# A minibinder against sarcosine oxidase subunit gamma

A lone tryptophan marked this site on sarcosine oxidase subunit gamma from Jannaschia seohaensis. It sat in a loop, alongside strands bearing leucines and charged residues.

The target sequence: MRDRGPHWPPETEVPEPVAFGGTILSRIRPERQTLVSGPGVLSHPGPPQIGWPEIGPEGPVALRLRRDRVLLVDGPVMAEGWDAATGCAVTDMGSGLAVLQIKGPAAFDIVGRGAELSLDTPSRSVARLVFGLEVALYRHGQADRIRLHVDRSLTGTLWAALQDAASV

The starting minibinder, 81 residues long: SEELERLQAEGEEVVRAFERAVAEVDGDEDEDFADSGFPLREMKRLFEAAAGNEEQFKPVLEHVKNIHKDFLERMRRRRRR

Predicted structure:
Amino acid sequence: MRDRGPHWPPETEVPEPVAFGGTILSRIRPERQTLVSGPGVLSHPGPPQIGWPEIGPEGPVALRLRRDRVLLVDGPVMAEGWDAATGCAVTDMGSGLAVLQIKGPAAFDIVGRGAELSLDTPSRSVARLVFGLEVALYRHGQADRIRLHVDRSLTGTLWAALQDAASV
Amino acid sequence: SEELERLQAEGEEVVRAFERAVAEVDGDEDEDFADSGFPLREMKRLFEAAAGNEEQFKPVLEHVKNIHKDFLERMRRRRRR
């Protein structure tokens, strides 16, 4: 039995990318992550909105989480708090959510090993349970580039799960 | 002010009630759709941003109560299945 007990990186540490053949797991640091929530938020102007399995743009994007919640990635600077004009709450999520990326020919299969809902099933929402963790799961710029936004405290757990799934 | 203090106490109670409700779902990992949207982090950030501002705090509190109510309704639907 091998002892791996002395190694434990901090969960906030930025791990080096890991390659599994032509597929690469890495951490991404968006410039901004802004949650906008309220009735009618999906009807407001903003970055292109996506669900699953839509391929999002290379630039700013609005991730549909629920009918009244969107996560703006690299969107405009917005004042945090209640916006009476739109009836929405605006929340800065940049310090609270980590973003992992898996890109390459095995990306879909690796993520699919942990997905409770089949990745072949379309949804207006990107909100998913992947390896038992709540994430926003979407394609960024390319069909084989998948990003997962997760609570920062769970970064290490998600990383280990993706790495383990890739190694099987 | 005294009204803001009462609203703040009410907000803290809603967050605690929400945390307890989320903890009751622990281990329910075979659902077909994520119950994500990061509501607990949203609640905490909004109350921090509204601190000291009654005009901001009132609609934030109402919004947070709606998040909690919606969560409880969804959990009740799942348990009835």
């Amino acid at each position: 039995m091998r002892d791996r007990g002395p190694h434990w990186p901090p969960e906030t540490e930025v791990p080096e990318p890991v390659a599994f053949g032509g597929t690469i797991l890495s951490r991404i640091r968006p410039e901004r992550q802004t949650l906008v929530s309220g009735p009618g938020v999906l009807s407001h102007p903003g970055p292109p909105q996506i669900g699953w399995p839509e391929i999002g743009p290379e630039g700013p994007v609005a991730l549909r989480l629920r009918r009244d919640r969107v996560l703006l990635v690299d969107g405009p600077v917005m004042a945090e708090g209640w916006d009476a004009a739109t009836g929405c709450a605006v929340t800065d999520m940049g310090s609270g959510l980590a973003v992992l990326q898996i890109k390459g020919p095995a990306a879909f299969d690796i993520v699919g090993r942990g997905a409770e809902l089949s990745l072949d099933t379309p949804s207006r929402s990107v909100a998913r349970l992947v390896f038992g963790l709540e994430v926003a799961l979407y394609r960024h710029g390319q069909a084989d580039r998948i990003r997962l936004h997760v609570d920062r405290s769970l970064t290490g757990t998600l990383w280990a799960a993706l790495q383990d799934a890739a190694s099987v | 002010s005294e009204e803001l203090e009462r609203l703040q106490a009410e907000g803290e109670e809603v967050v605690r009630a929400f945390e307890r409700a989320v903890a009751e779902v622990d281990g329910d990992e075979d659902e077909d759709f994520a119950d994500s949207g990061f509501p607990l982090r949203e609640m905490k950030r909004l109350f921090e941003a509204a601190a000291g501002n009654e005009e901001q705090f009132k609609p934030v509190l109402e919004h947070v109560k709606n998040i909690h109510k919606d969560f409880l309704e969804r959990m009740r639907r799942r348990r009835r299945r």

Every structure and every effect on binding here came from a model's predictions, and none was measured.

The binder's second helix lay across the strands, while its third reached that tryptophan, W82. Each mutant was made from the best design so far, the incumbent, and compared with it.

## Helix 2 and the loop before it

We began with S36→A in helix 2, where serine had grazed target R66, A127, E134 and V135. The mutation was predicted to improve binding and was kept. The alanine's backbone hydrogen-bonded to E134, and binder E31 settled against target L117 and L129, so the gain may have come from a local repositioning.

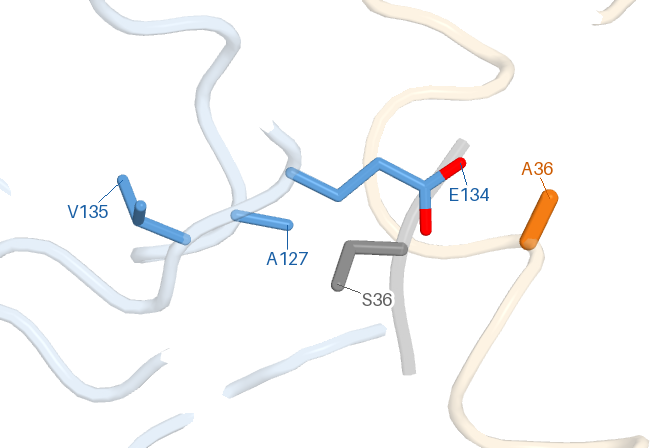
S36→A near target A127, E134 and V135, with the old side chain gray, the new one orange and target residues blue. The close-ups each come from a single predicted structure, whose polar contacts are dashed; the text counts only contacts that most of the models share.

E31→M replaced that loop glutamate, which also hydrogen-bonded to the backbone of target L129. Predicted binding weakened. Methionine found no lasting partner, and binder A34 lost its hold on target A127 through L129, suggesting that this stretch had come loose.

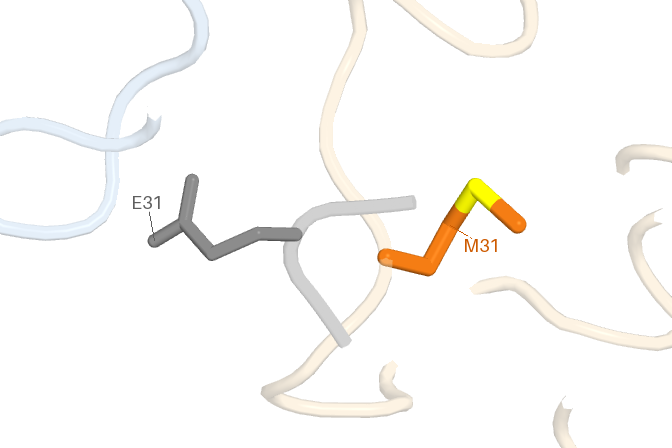
E31→M, with the old binder laid onto the new pose and no target residue near enough to draw.

Next came D30→N, R41→W and E42→Q. In the loop, D30 had brushed target L129. On helix 2, R41 had met target M93, S95 and G96, while E42 touched L35, hydrogen-bonded to S37 and paired with R69. The combination was predicted to impair binding severely. W41 kept the arginine's neighbors, and Q42 gained T91 but lost the salt bridge. Either bulk or lost charge could have been responsible.

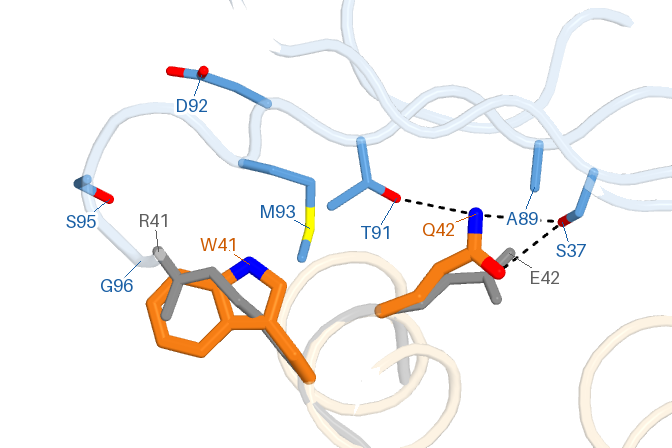
E42→Q and R41→W among target S37, T91, M93, S95 and G96.

## Where helices 2 and 3 met the target

R41→F was combined with R45→L and H63→Y. Along from R41's patch at target M93, binder R45 had bridged to E80 and touched T91 and D92. H63, on helix 3, had hydrogen-bonded to target S37 beside W82 and A89. Binding was predicted to weaken greatly. The model could not place this mutant reliably, so the loss of polar partners was only a possible cause.

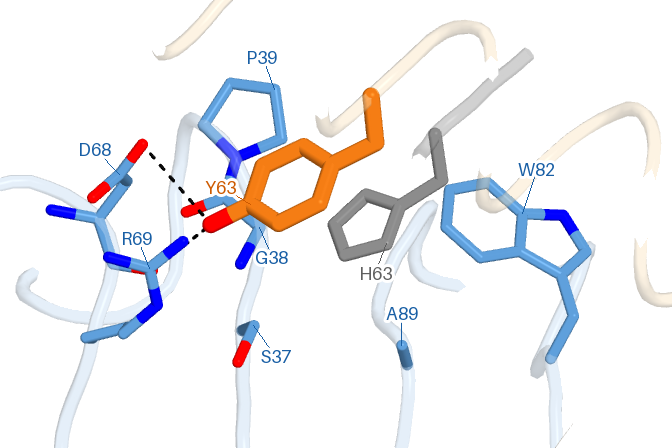
H63→Y beside target S37, R69, W82 and A89.

A36→I and R74→A changed the alanine bonded to target E134 and a helix 3 arginine lying against target R66, despite their like charges. This pair was predicted to impair binding sharply. I36 reached target A127, A74 made no stable contact, and the binder shifted, pulling its E31 off L129. Perhaps the branched isoleucine fitted poorly, though its effect was not isolated.

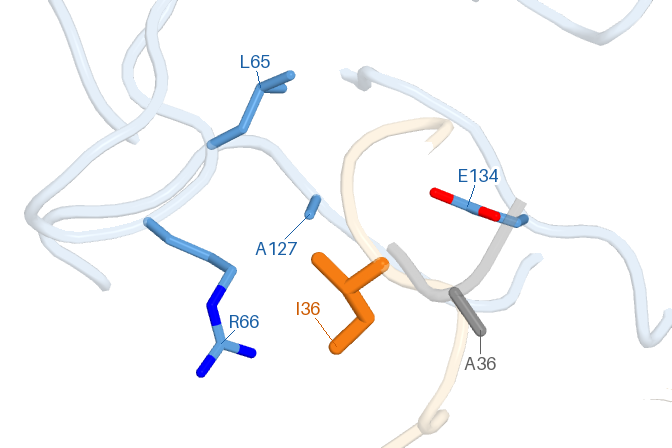
A36→I with target L65, R66, A127 and E134.

The next mutant carried A49→V, where alanine had skimmed target E80 and G81, and N66→R, at a helix 3 position with no regular partner. It was predicted to strengthen binding and became the incumbent. V49 rested against E80, and the binder's new R66 reached target P39. Both larger side chains plausibly extended the interface.

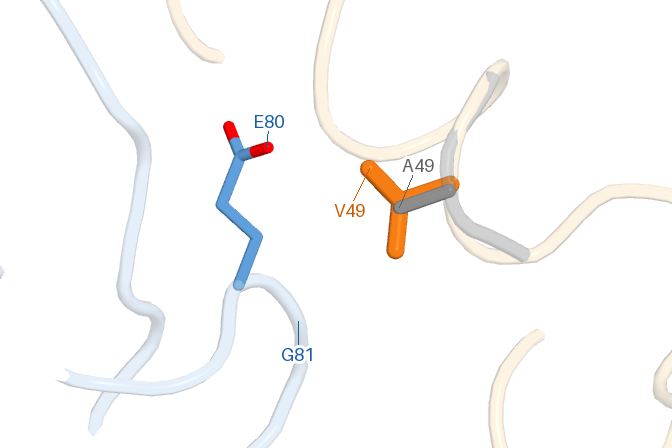
A49→V beside target E80 and G81.

L46→V shortened a helix 2 leucine nestled against target G81, A89 and T91. This mutation alone was predicted to weaken binding drastically. No dependable arrangement emerged. Valine probably could not span the gap, and it also suits helices less well.

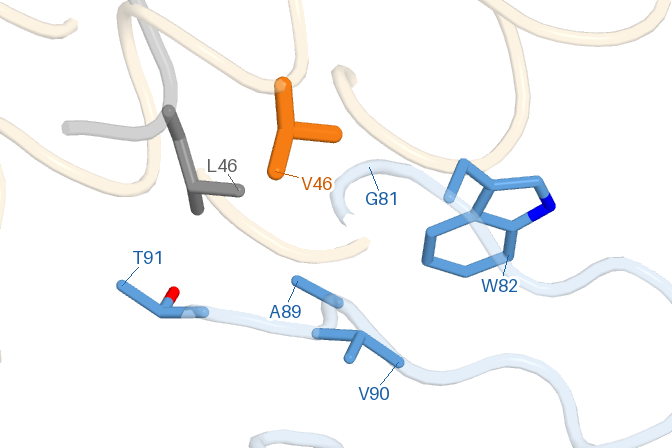
L46→V facing target G81, W82, A89 and T91.

E31→R, R45→N and L46→T together altered the loop's contact with target L117 and L129, the salt bridge to E80, and that same leucine. The prediction was greatly impaired binding, with no trustworthy placement. Given the valine result, losing L46 might have been enough.

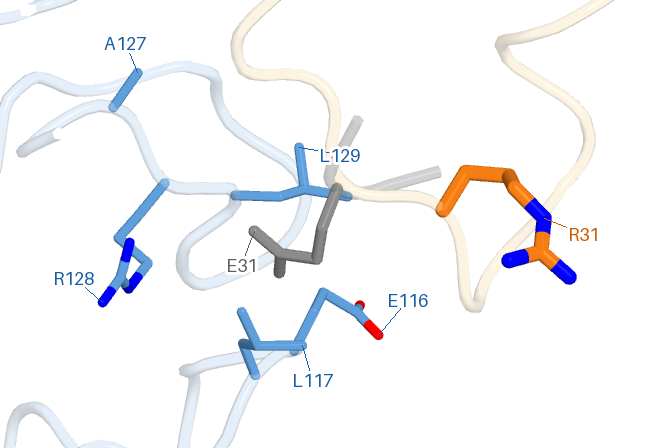
E31→R near target E116, L117, R128 and L129.

Then came V22→K, P39→A and R41→L. V22, on helix 1, had lacked a partner, P39 had leaned on target R69, and R41 in this incumbent touched M93 and G96 and paired with D151. The trio was predicted to improve binding and was carried forward. K22 formed a salt bridge with target E134, L41 lay against M93 and L97, and binder F38 gained V135 and A136. Charge pairing, better hydrophobic contact and removing a proline from a helix could each have helped.

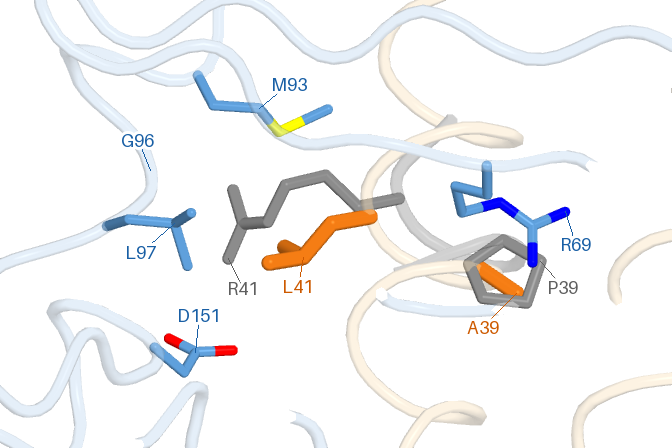
R41→L and P39→A with target R69, M93, G96, L97 and D151.

A36→S and V49→A restored the starting residues at positions that grazed target E134 and rested on E80, respectively. Predicted binding hardly changed, and the incumbent stayed. S36 hydrogen-bonded to E134 and A49 still reached E80, so the earlier mutations seemed jointly dispensable in this setting.

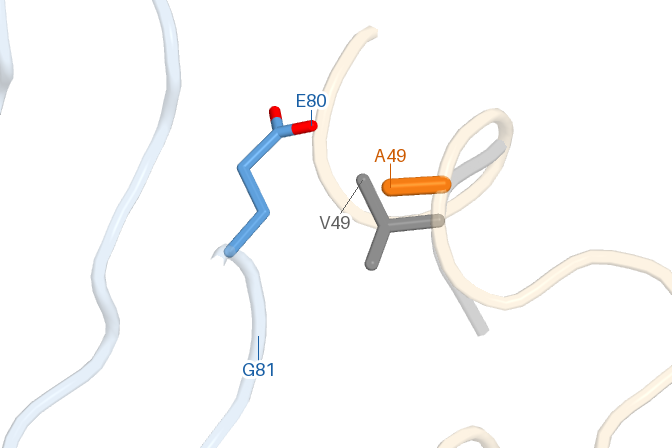
V49→A next to target E80 and G81.

## The hydrophobic patch and its charged border

E31→Y and D70→N replaced the glutamate lying along target L117, R128 and L129, and a helix 3 aspartate paired with target R66. The model predicted similar binding, and neither was kept. Y31 retained L117, unlike the earlier methionine. N70 lost the salt bridge, but binder D32 took it up, possibly compensating.

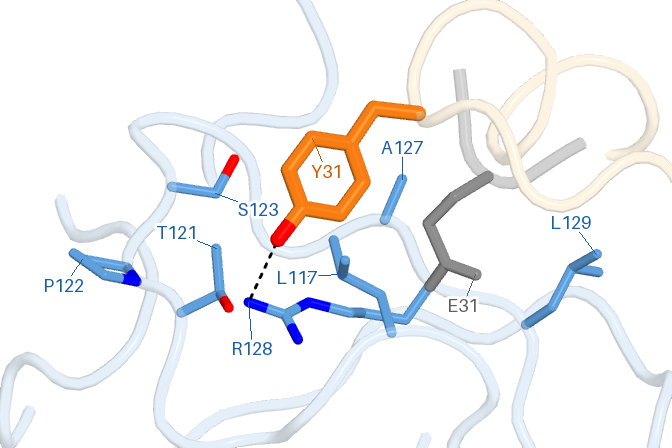
E31→Y among target L117, A127, R128 and L129.

F38→M removed the helix 2 ring that sat on target L65, L97, V135 and A136. This left predicted binding about level, so F38 stayed. Methionine kept L65 and L97 and traded the others for target L35 and M93. A flexible hydrophobic side chain apparently served this patch comparably.

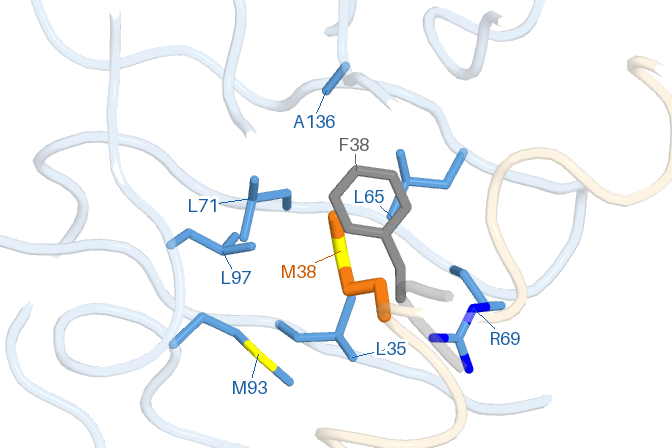
F38→M amid target L35, L65, M93, L97 and A136.

D35→Y and R74→Q changed a helix 2 aspartate paired with target R69 and the arginine beside target R66. No clear change in binding was predicted, and the incumbent held. Y35 lay against target R66, and Q74 hydrogen-bonded to it. These contacts and reduced repulsion may have offset the lost salt bridge.

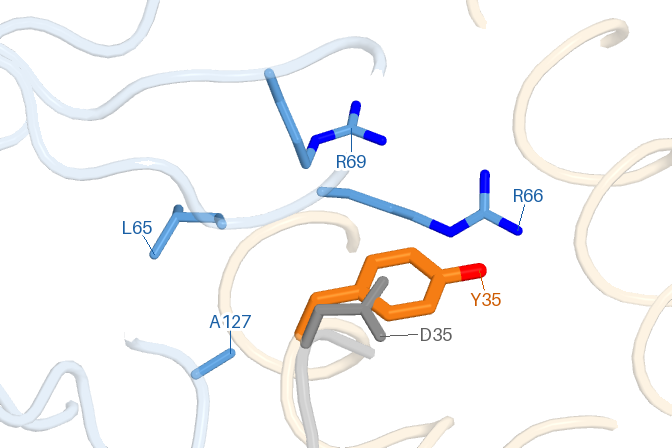
D35→Y near target L65, R66, R69 and A127.

## The tryptophan edge and the binder's loop

Of G27→A, P59→G and K69→E, only the proline mutation affected an established contact, between helix 3 and target W82. Binding was predicted to stay much the same, and the mutant was set aside. G59 only skimmed the tryptophan and the other two remained unengaged, suggesting that the proline's contact mattered little.

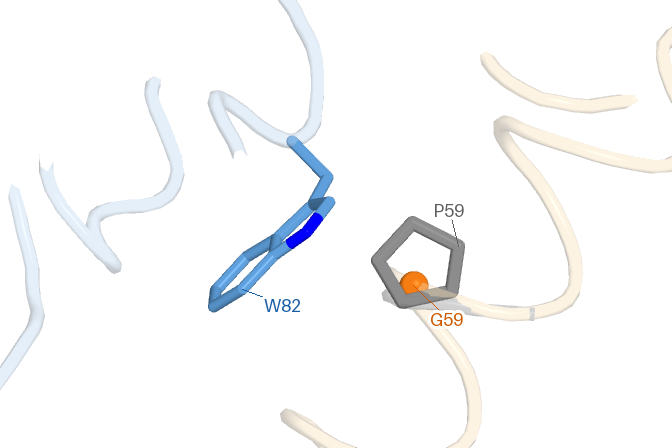
P59→G beside target W82.

E31→F, D35→L and A36→M put large hydrophobic residues where the binder had hydrogen-bonded to target L129, paired with R69 and grazed E134. Together they were predicted to weaken binding. F31 moved to target A127, the new leucine met L65, R66 and A127, and M36 added little. The new nonpolar contacts apparently did not repay the lost polar ones.

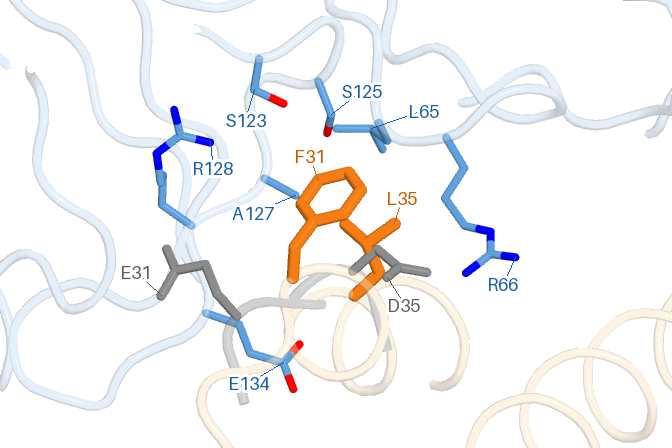
D35→L and E31→F with target L65, R66, A127, R128 and E134.

A36→E and Q56→R changed the alanine near target E134 and a helix 3 glutamine that touched W82 and hydrogen-bonded to its backbone. Predicted binding was essentially unchanged, so neither was adopted. E36 paired with target R66 and R69, and R56 bonded to the backbone of E80. Binder E42 lost its own bridge to R69, so the charges may simply have exchanged partners.

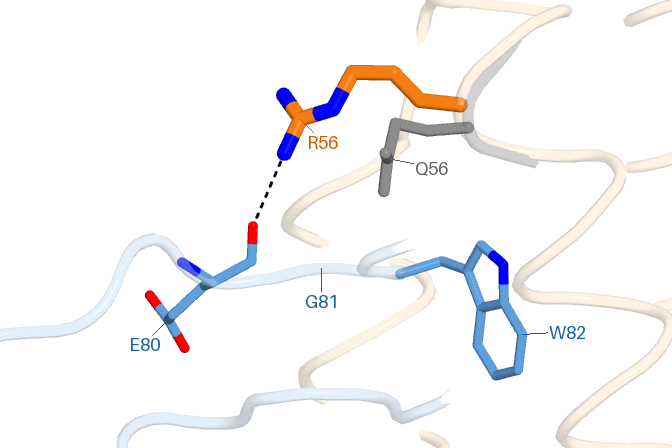
Q56→R beside target E80, G81 and W82.

G11→A, E29→G and P59→G altered an unengaged helix 1 position, a loop glutamate near the like-charged target E116, and the proline on W82. Binding was predicted neither to improve nor to weaken appreciably, and the incumbent remained. Both glycines made only glancing contact. Binder D32 replaced D70 as the salt-bridge partner of target R66, perhaps another even trade.

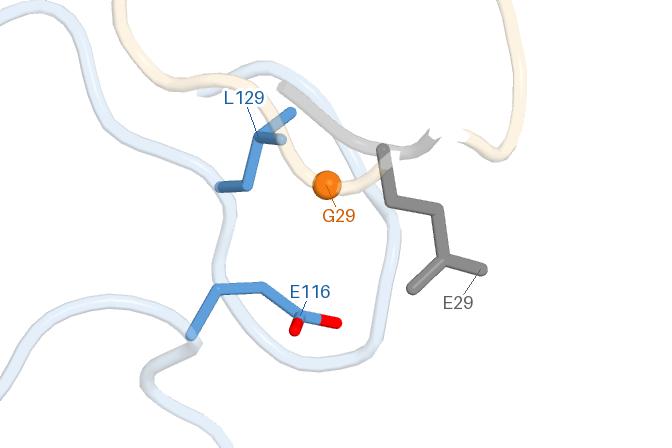
E29→G near target E116 and L129.

## The whole interface

The best design carried V22→K, S36→A, P39→A, R41→L, A49→V and N66→R, which together were predicted to strengthen binding greatly over the start.

Its sequence: SEELERLQAEGEEVVRAFERAKAEVDGDEDEDFADAGFALLEMKRLFEVAAGNEEQFKPVLEHVKRIHKDFLERMRRRRRR

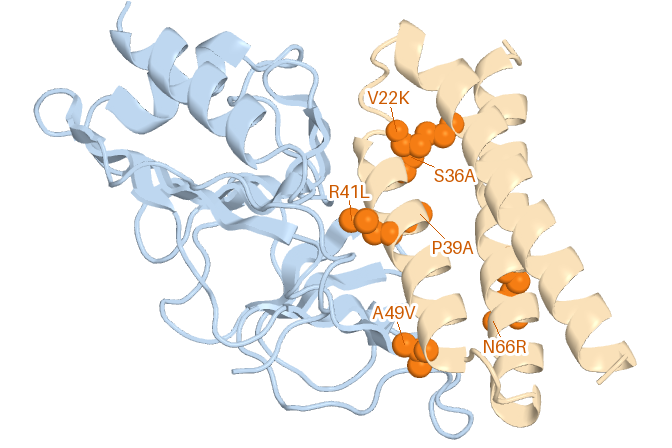
The final complex, with the target pale blue, the binder pale orange and side chains that differ from the start as orange spheres.

So what did this target want? The predictions favored a hydrophobic face on binder helix 2: phenylalanine or methionine at 38, leucine at 41 and, on the most direct evidence, leucine at 46. Around it, the best design matched the target's polar groups, with binder K22 at E134, D35 and E42 at R69, R45 at E80, and H63 at S37 beside W82. None of those pairings was tested alone. In the loop, the predictions favored a residue at 31 that stayed against target L117, as glutamate and tyrosine did.

Binder positions 56, 59 and 70 appeared forgiving, and 36 accepted alanine, serine or glutamate. The predictions argued against a short, branched residue at 46 and methionine at 31. Less certainly, because those mutations came in groups, they also disfavored aromatics at 41, large hydrophobic residues at 36, and stripping several polar contacts at once.